# Fitting a minibinder to an HPr surface

How does a protein cover exposed, oily side chains while accommodating the polar groups beside them? This site mixes phenylalanine, isoleucine and valine with serine and glutamine. It belongs to an HPr family phosphocarrier protein from an Oscillospiraceae bacterium, and its partner here is a 94-residue minibinder. All structures and binding changes below are computed, not measured.

The target: MKEFNIAIRSFQEVQEFVSVATVQPFQVMVGNDVQLVNAKSFIGMVSLDYSRPLRVLCDCDGDGFQNFRHQASRFLA

The starting binder: MKSKEEKLKKLEEKLEEIDKLAFKAFTSKDKKAFKKLLKKLKKLYKKTQKVIKILEENDDEEVAKKVEKILKILENAEKVLKEFFEELKEEEKQ

The binder approaches mainly with its first and third helices, around the target's Phe11, Phe42, Ile43 and Val46. Every swap is in the binder, and each variant is compared with the reference, the best design so far.

## The helices around target Phe42 and Ile43

What happens if we change aspartate 19 to leucine, in the first helix? Predicted affinity decreases sharply. Asp19 hydrogen-bonds to the target's Ser41 and the backbone of its Phe42 and Ile43, while the variant has no reliable placement. Leucine's side chain cannot make those bonds and probably also screens the polar groups from water.

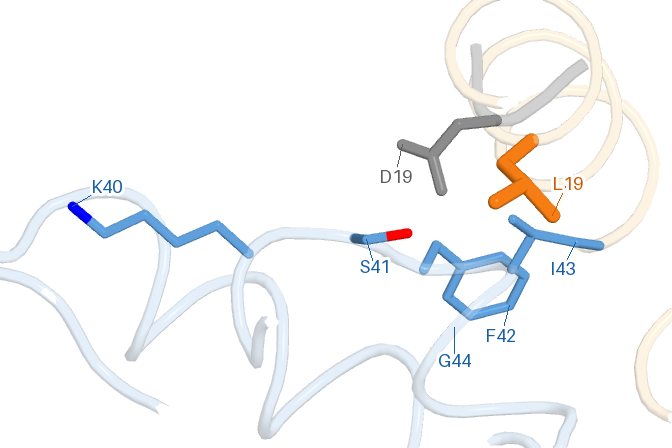
Aspartate 19 (gray) to leucine (orange), overlaid on the earlier pose, with target Ser41, Phe42 and Ile43 in blue. Only one of the repeated predictions is pictured each time, with dashes for its possible hydrogen bonds; the discussion ignores those that don't recur across predictions.

What about phenylalanine 26 to isoleucine in the first helix, with alanine 77 to serine in the third? Computed binding goes down, and the arrangement becomes uncertain. Phe26 normally rests against target Phe11 and Phe42, and Ala77 against target Ile43. Either losing the ring or putting a hydroxyl beside a hydrocarbon could be responsible.

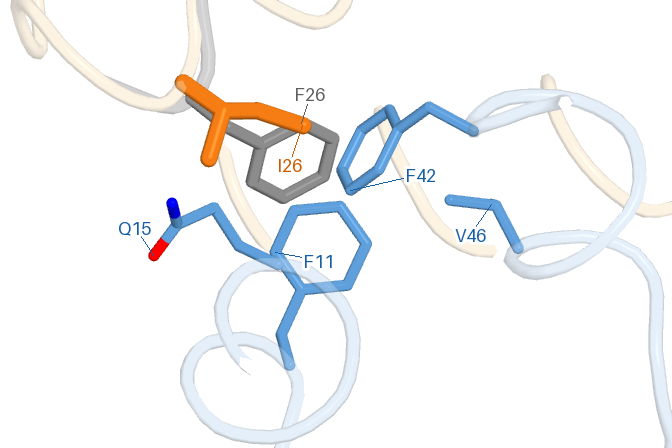
Phenylalanine 26 to isoleucine, near target Phe11 and Phe42.

How do those positions take phenylalanine 26 to arginine and alanine 77 to asparagine? This variant ranks far lower. No dependable complex emerges, but a charge and an amide seem poor replacements for groups that covered the target's nonpolar Phe11, Phe42 and Ile43.

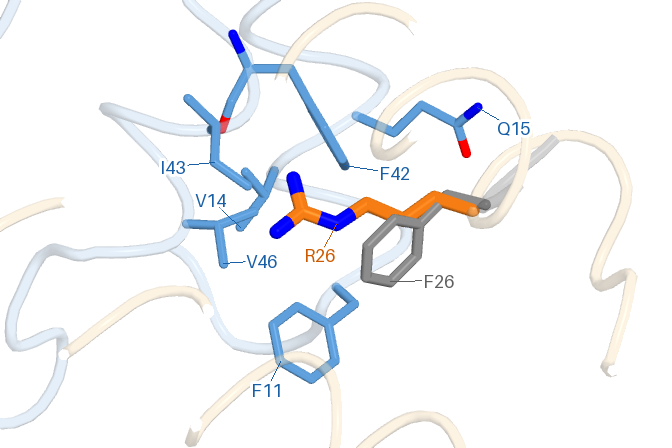
Phenylalanine 26 to arginine, overlaid on the earlier pose beside target Phe11, Gln15 and Phe42.

On the third helix, what does isoleucine 73 to tyrosine do? Predicted binding is much weaker. Ile73 lies against target Val37, Ile43 and Ser47. The long, rigid tyrosine may not fit there, although its position cannot be established.

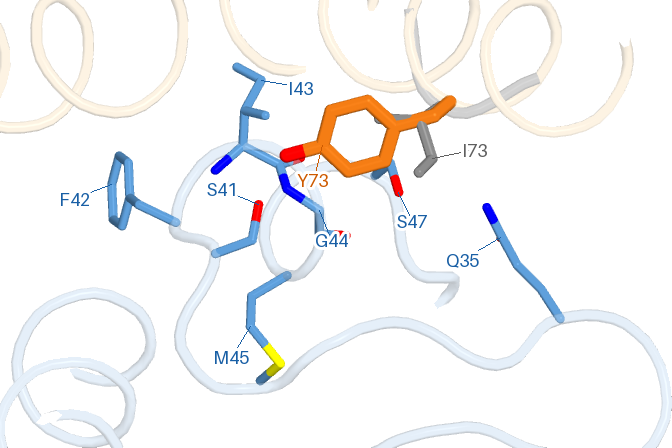
Isoleucine 73 to tyrosine, overlaid on the earlier pose near target Gln35, Ile43 and Ser47.

Where does aspartate 19 to asparagine, with phenylalanine 26 to leucine, leave us? Predicted affinity decreases. Asn19 keeps the backbone hydrogen bonds but loses the bond to target Ser41, while Leu26 still touches target Phe11 and Phe42. Elsewhere, binder Thr27 loses its hydrogen bond to target Gln15, and binder Ile73 leaves target Val37. Several small losses may add up.

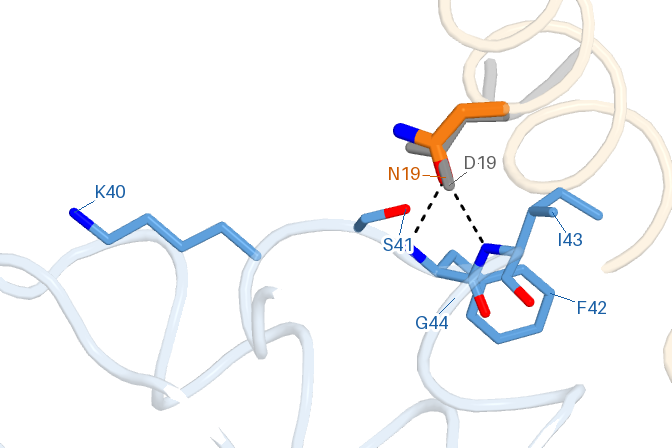
Aspartate 19 to asparagine, beside target Ser41, Phe42 and Ile43.

## Around target Ser47 and Gln15

What follows from asparagine 76 to glycine, in the third helix? The swap is predicted to be neutral, so the reference stays. Asn76 hydrogen-bonds to the backbone of target Ser47, whereas glycine only grazes target Val46 and Ser47. That bond apparently adds little, perhaps because water is an equally good partner.

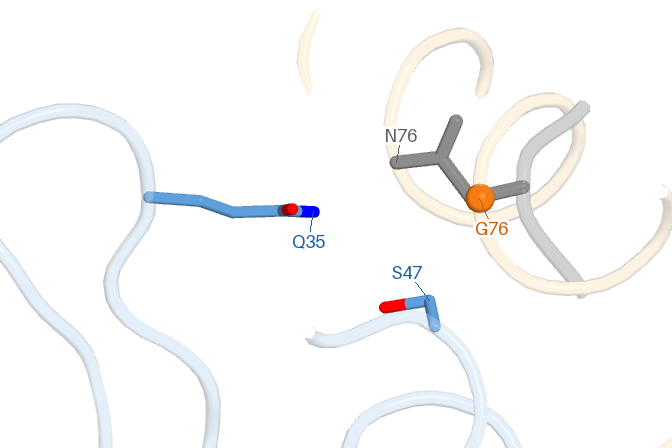
Asparagine 76 to glycine, with target Gln35 and Ser47.

And aspartate 19 to asparagine, paired with phenylalanine 23 to tyrosine one turn along the helix? Computed binding is essentially unchanged. Asn19 again bonds to the target backbone without bonding to Ser41, and Tyr23 keeps the old ring's contacts with target Gln15 and Phe42. In this pairing, at least, the charge at binder position 19 seems dispensable.

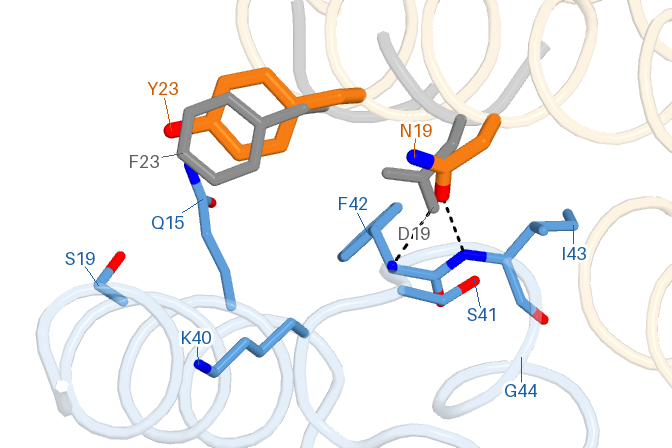
Aspartate 19 to asparagine and phenylalanine 23 to tyrosine, with target Gln15, Ser41, Phe42 and Ile43.

How does phenylalanine 23 to methionine fare alongside leucine 81 to lysine? Computed binding drops steeply, leaving no trustworthy geometry. Phe23 covered target Gln15 and Phe42, and Leu81, on the third helix, met target Val46. Burying lysine's charge could be costly, but its effect cannot be separated from the loss of the ring.

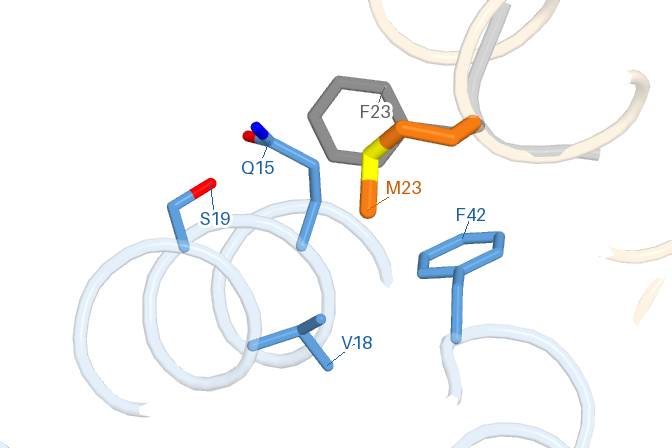
Phenylalanine 23 to methionine, near target Gln15, Val18, Ser19 and Phe42.

What would you expect from isoleucine 73 to serine? It is predicted to be deleterious. The binder's placement is unresolved, but a small polar side chain presumably gives up much of isoleucine's packing against target Val37 and Ile43.

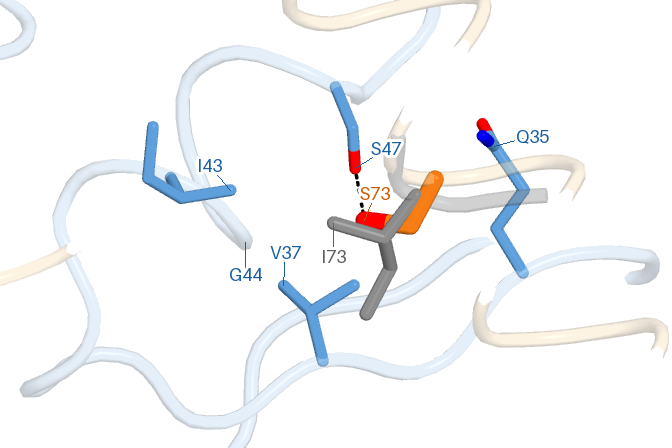
Isoleucine 73 to serine, with target Val37, Ile43 and Ser47.

## The flank at target Phe11

What comes of alanine 22 to proline together with phenylalanine 84 to leucine? The variant ranks lower and cannot be positioned with confidence. Ala22 touched target Phe42, and Phe84 reached target Phe11 from the third helix. Proline may distort the first helix, though the smaller side chain at 84 could also contribute.

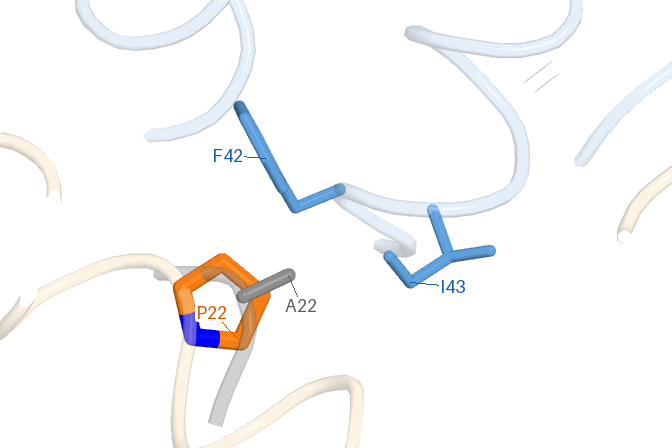
Alanine 22 to proline, beside target Phe42 and Ile43.

How about aspartate 19 to glycine with phenylalanine 84 to tryptophan? Predicted affinity holds about level. Gly19 loses aspartate's hydrogen bonds, binder Ala22 and Phe26 leave target Phe42, and binder Thr27 no longer bonds to target Gln15. However, Trp84 spreads over target Ser10, Phe11, Val14 and Tyr50, and binder Glu16 bonds to target Ser41. Gains and losses may cancel, and the starting design remains the reference.

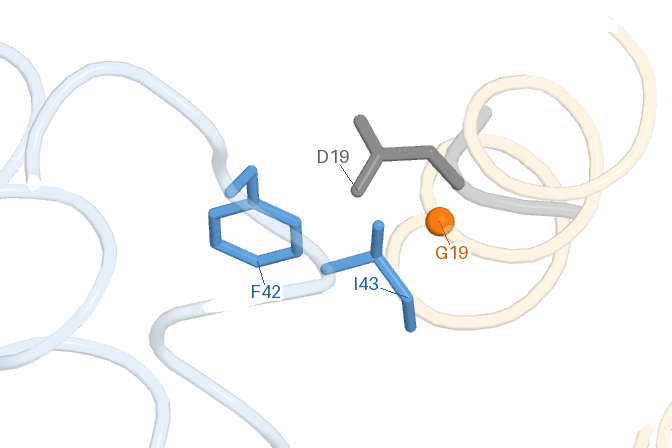
Aspartate 19 to glycine near target Phe42 and Ile43, with the old binder overlaid on the new pose.

What if we combine isoleucine 73 to valine and phenylalanine 84 to isoleucine? Predicted affinity increases, and both swaps enter the reference. Val73 keeps target Ile43 and Ser47 but releases Val37, while Ile84 still meets target Phe11. Binder Phe26 now reaches target Gln12, and binder Thr27 trades its hydrogen bond with target Gln15 for packing. Smaller nonpolar groups may let the helices settle differently, but neither swap can be credited alone.

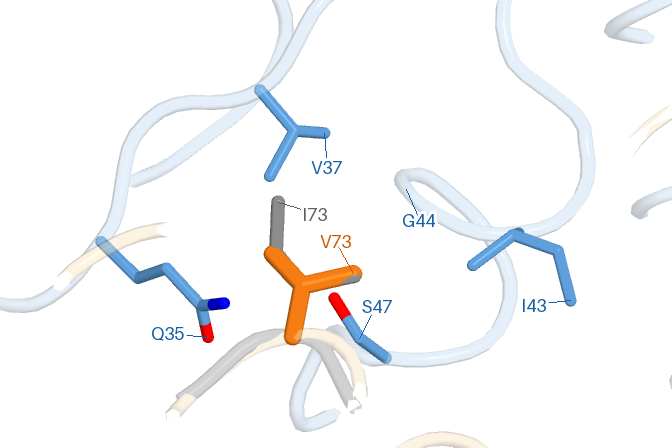
Isoleucine 73 to valine, with target Val37, Ile43 and Ser47.

How does this reference respond to phenylalanine 26 to tyrosine, plus lysine 29 to arginine in the adjoining loop? It ranks about the same, and neither swap is kept. Tyr26 preserves the ring's contacts and adds hydrogen bonds to target Gln12, which may only repay the cost of shedding water. Lys29 scarcely reached that glutamine, and Arg29 makes no lasting contact.

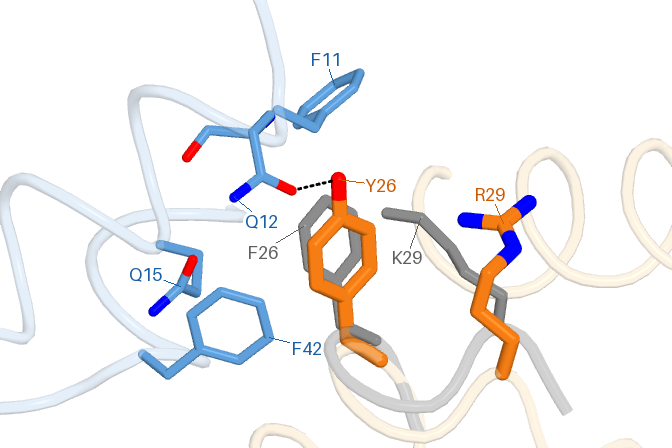
Phenylalanine 26 to tyrosine and lysine 29 to arginine, with target Phe11, Gln12, Gln15 and Phe42.

## Across the center, from target Val46 to Val18

What is the effect of aspartate 19 to leucine with leucine 81 to glycine? Predicted binding is far weaker, with no credible bound arrangement. Leu19 was already strongly unfavorable alone in the starting design. Glycine also removes the side chain that met target Val46 and may loosen the third helix.

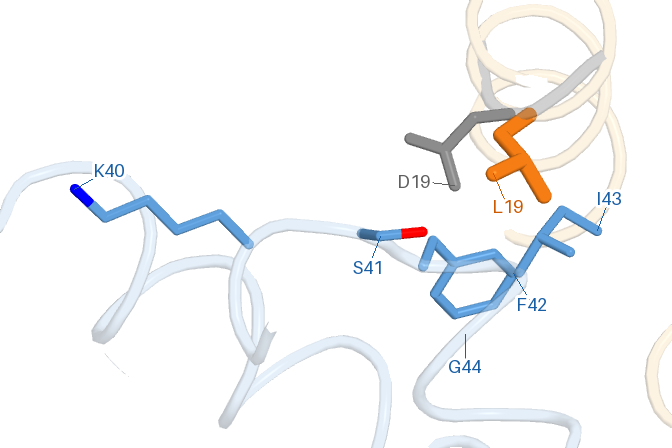
Aspartate 19 to leucine, superimposed on the earlier pose beside target Ser41, Phe42 and Ile43.

And leucine 81 to phenylalanine? Computed binding goes up, making this the new reference. Leucine touched only target Val46, whereas the ring also reaches target Phe42 and Ile43. This single swap accounts for the gain, probably by covering the nonpolar patch more fully.

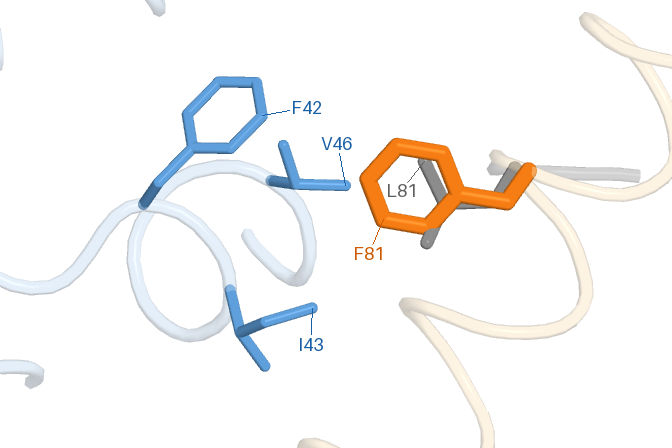
Leucine 81 to phenylalanine, with target Phe42, Ile43 and Val46.

What do aspartate 19 to serine and alanine 77 to arginine do together? The pair is predicted to be strongly deleterious, and the complex is poorly defined. Serine may be too short to reproduce aspartate's hydrogen bonds, while arginine brings bulk and charge to where alanine sat against target Ile43.

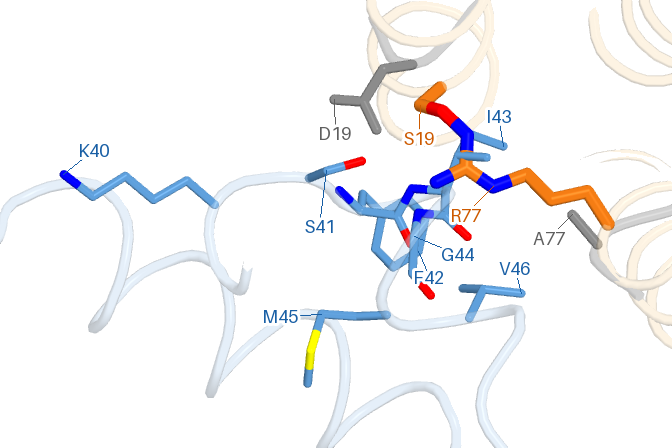
Aspartate 19 to serine and alanine 77 to arginine, overlaid on the earlier pose near target Ser41, Ile43 and Val46.

How do leucine 21 to isoleucine and phenylalanine 23 to tryptophan compare with the reference? Predicted binding is stronger, and both are carried forward. Trp23 retains target Gln15 and Phe42, extends to target Val18 and Ser19, and makes a backbone hydrogen bond with that glutamine. Binder Thr27 regains its own bond there. Position 21 has no stable target contact before or after, so tryptophan is the likelier cause, though no variant isolates it.

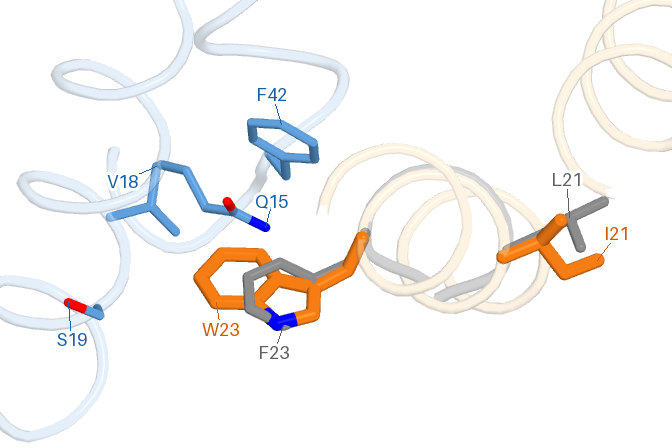
Phenylalanine 23 to tryptophan and leucine 21 to isoleucine, with target Gln15, Val18, Ser19 and Phe42.

Staying on the first helix, what of leucine 15 to isoleucine with alanine 22 to isoleucine? Predicted affinity decreases greatly, so the reference stands. Leu15 touched target Ile43, and Ala22 sat against target Phe42 and Ile43. The new contacts are uncertain, but crowding at 22 is plausible, and altered branching at 15 may matter too.

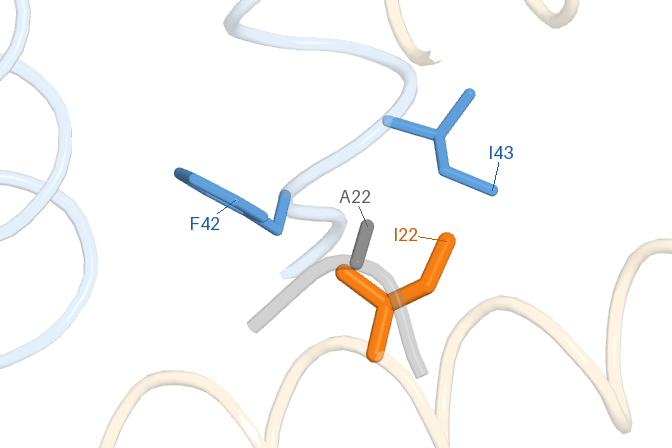
Alanine 22 to isoleucine, beside target Phe42 and Ile43.

## The whole interface

The best design carries Ile21, Trp23, Val73, Phe81 and Ile84. It ranks far higher than the start, and its interface is predicted with confidence.

Its sequence: MKSKEEKLKKLEEKLEEIDKIAWKAFTSKDKKAFKKLLKKLKKLYKKTQKVIKILEENDDEEVAKKVEKILKVLENAEKVFKEIFEELKEEEKQ

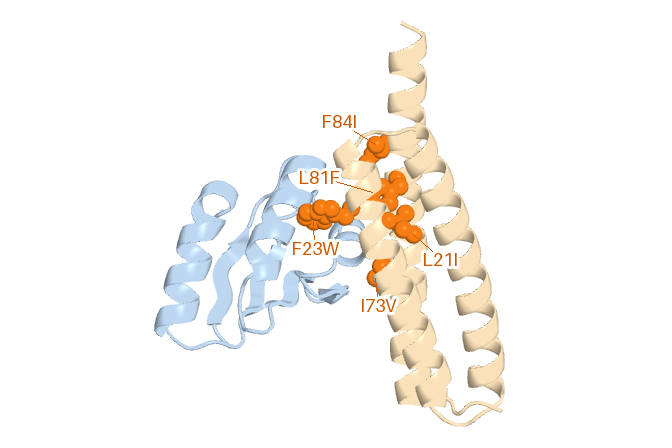
The final complex, with the target pale blue, the binder pale orange and side chains that differ from the start as orange spheres.

So what does this target want? The predictions favor close nonpolar coverage of its Phe11, Phe42, Ile43 and Val46. Aromatic rings at binder positions 23, 26 and 81 supply much of it, supported by Leu15, Ile18 and Val80. Alanine appears to suit binder positions 22 and 77, although both were changed only alongside other swaps. Position 73 favors a modest branched side chain, with valine ranking higher when paired with Ile84, which itself has no steady target contact in the final complex.

For the target's Ser41 and adjacent backbone, the predictions support a hydrogen-bond acceptor at binder position 19, either aspartate or, in one pairing, asparagine. Glycine is tolerated there in a variant that gains contacts elsewhere. Hydrogen bonds from binder positions 26 and 76 seem to count for little.

The predictions argue against leucine at 19 and against tyrosine or serine at 73. With the lesser certainty of paired swaps, they also discourage proline or extra bulk at 22, glycine at 81, and charged side chains facing the target's oily patch.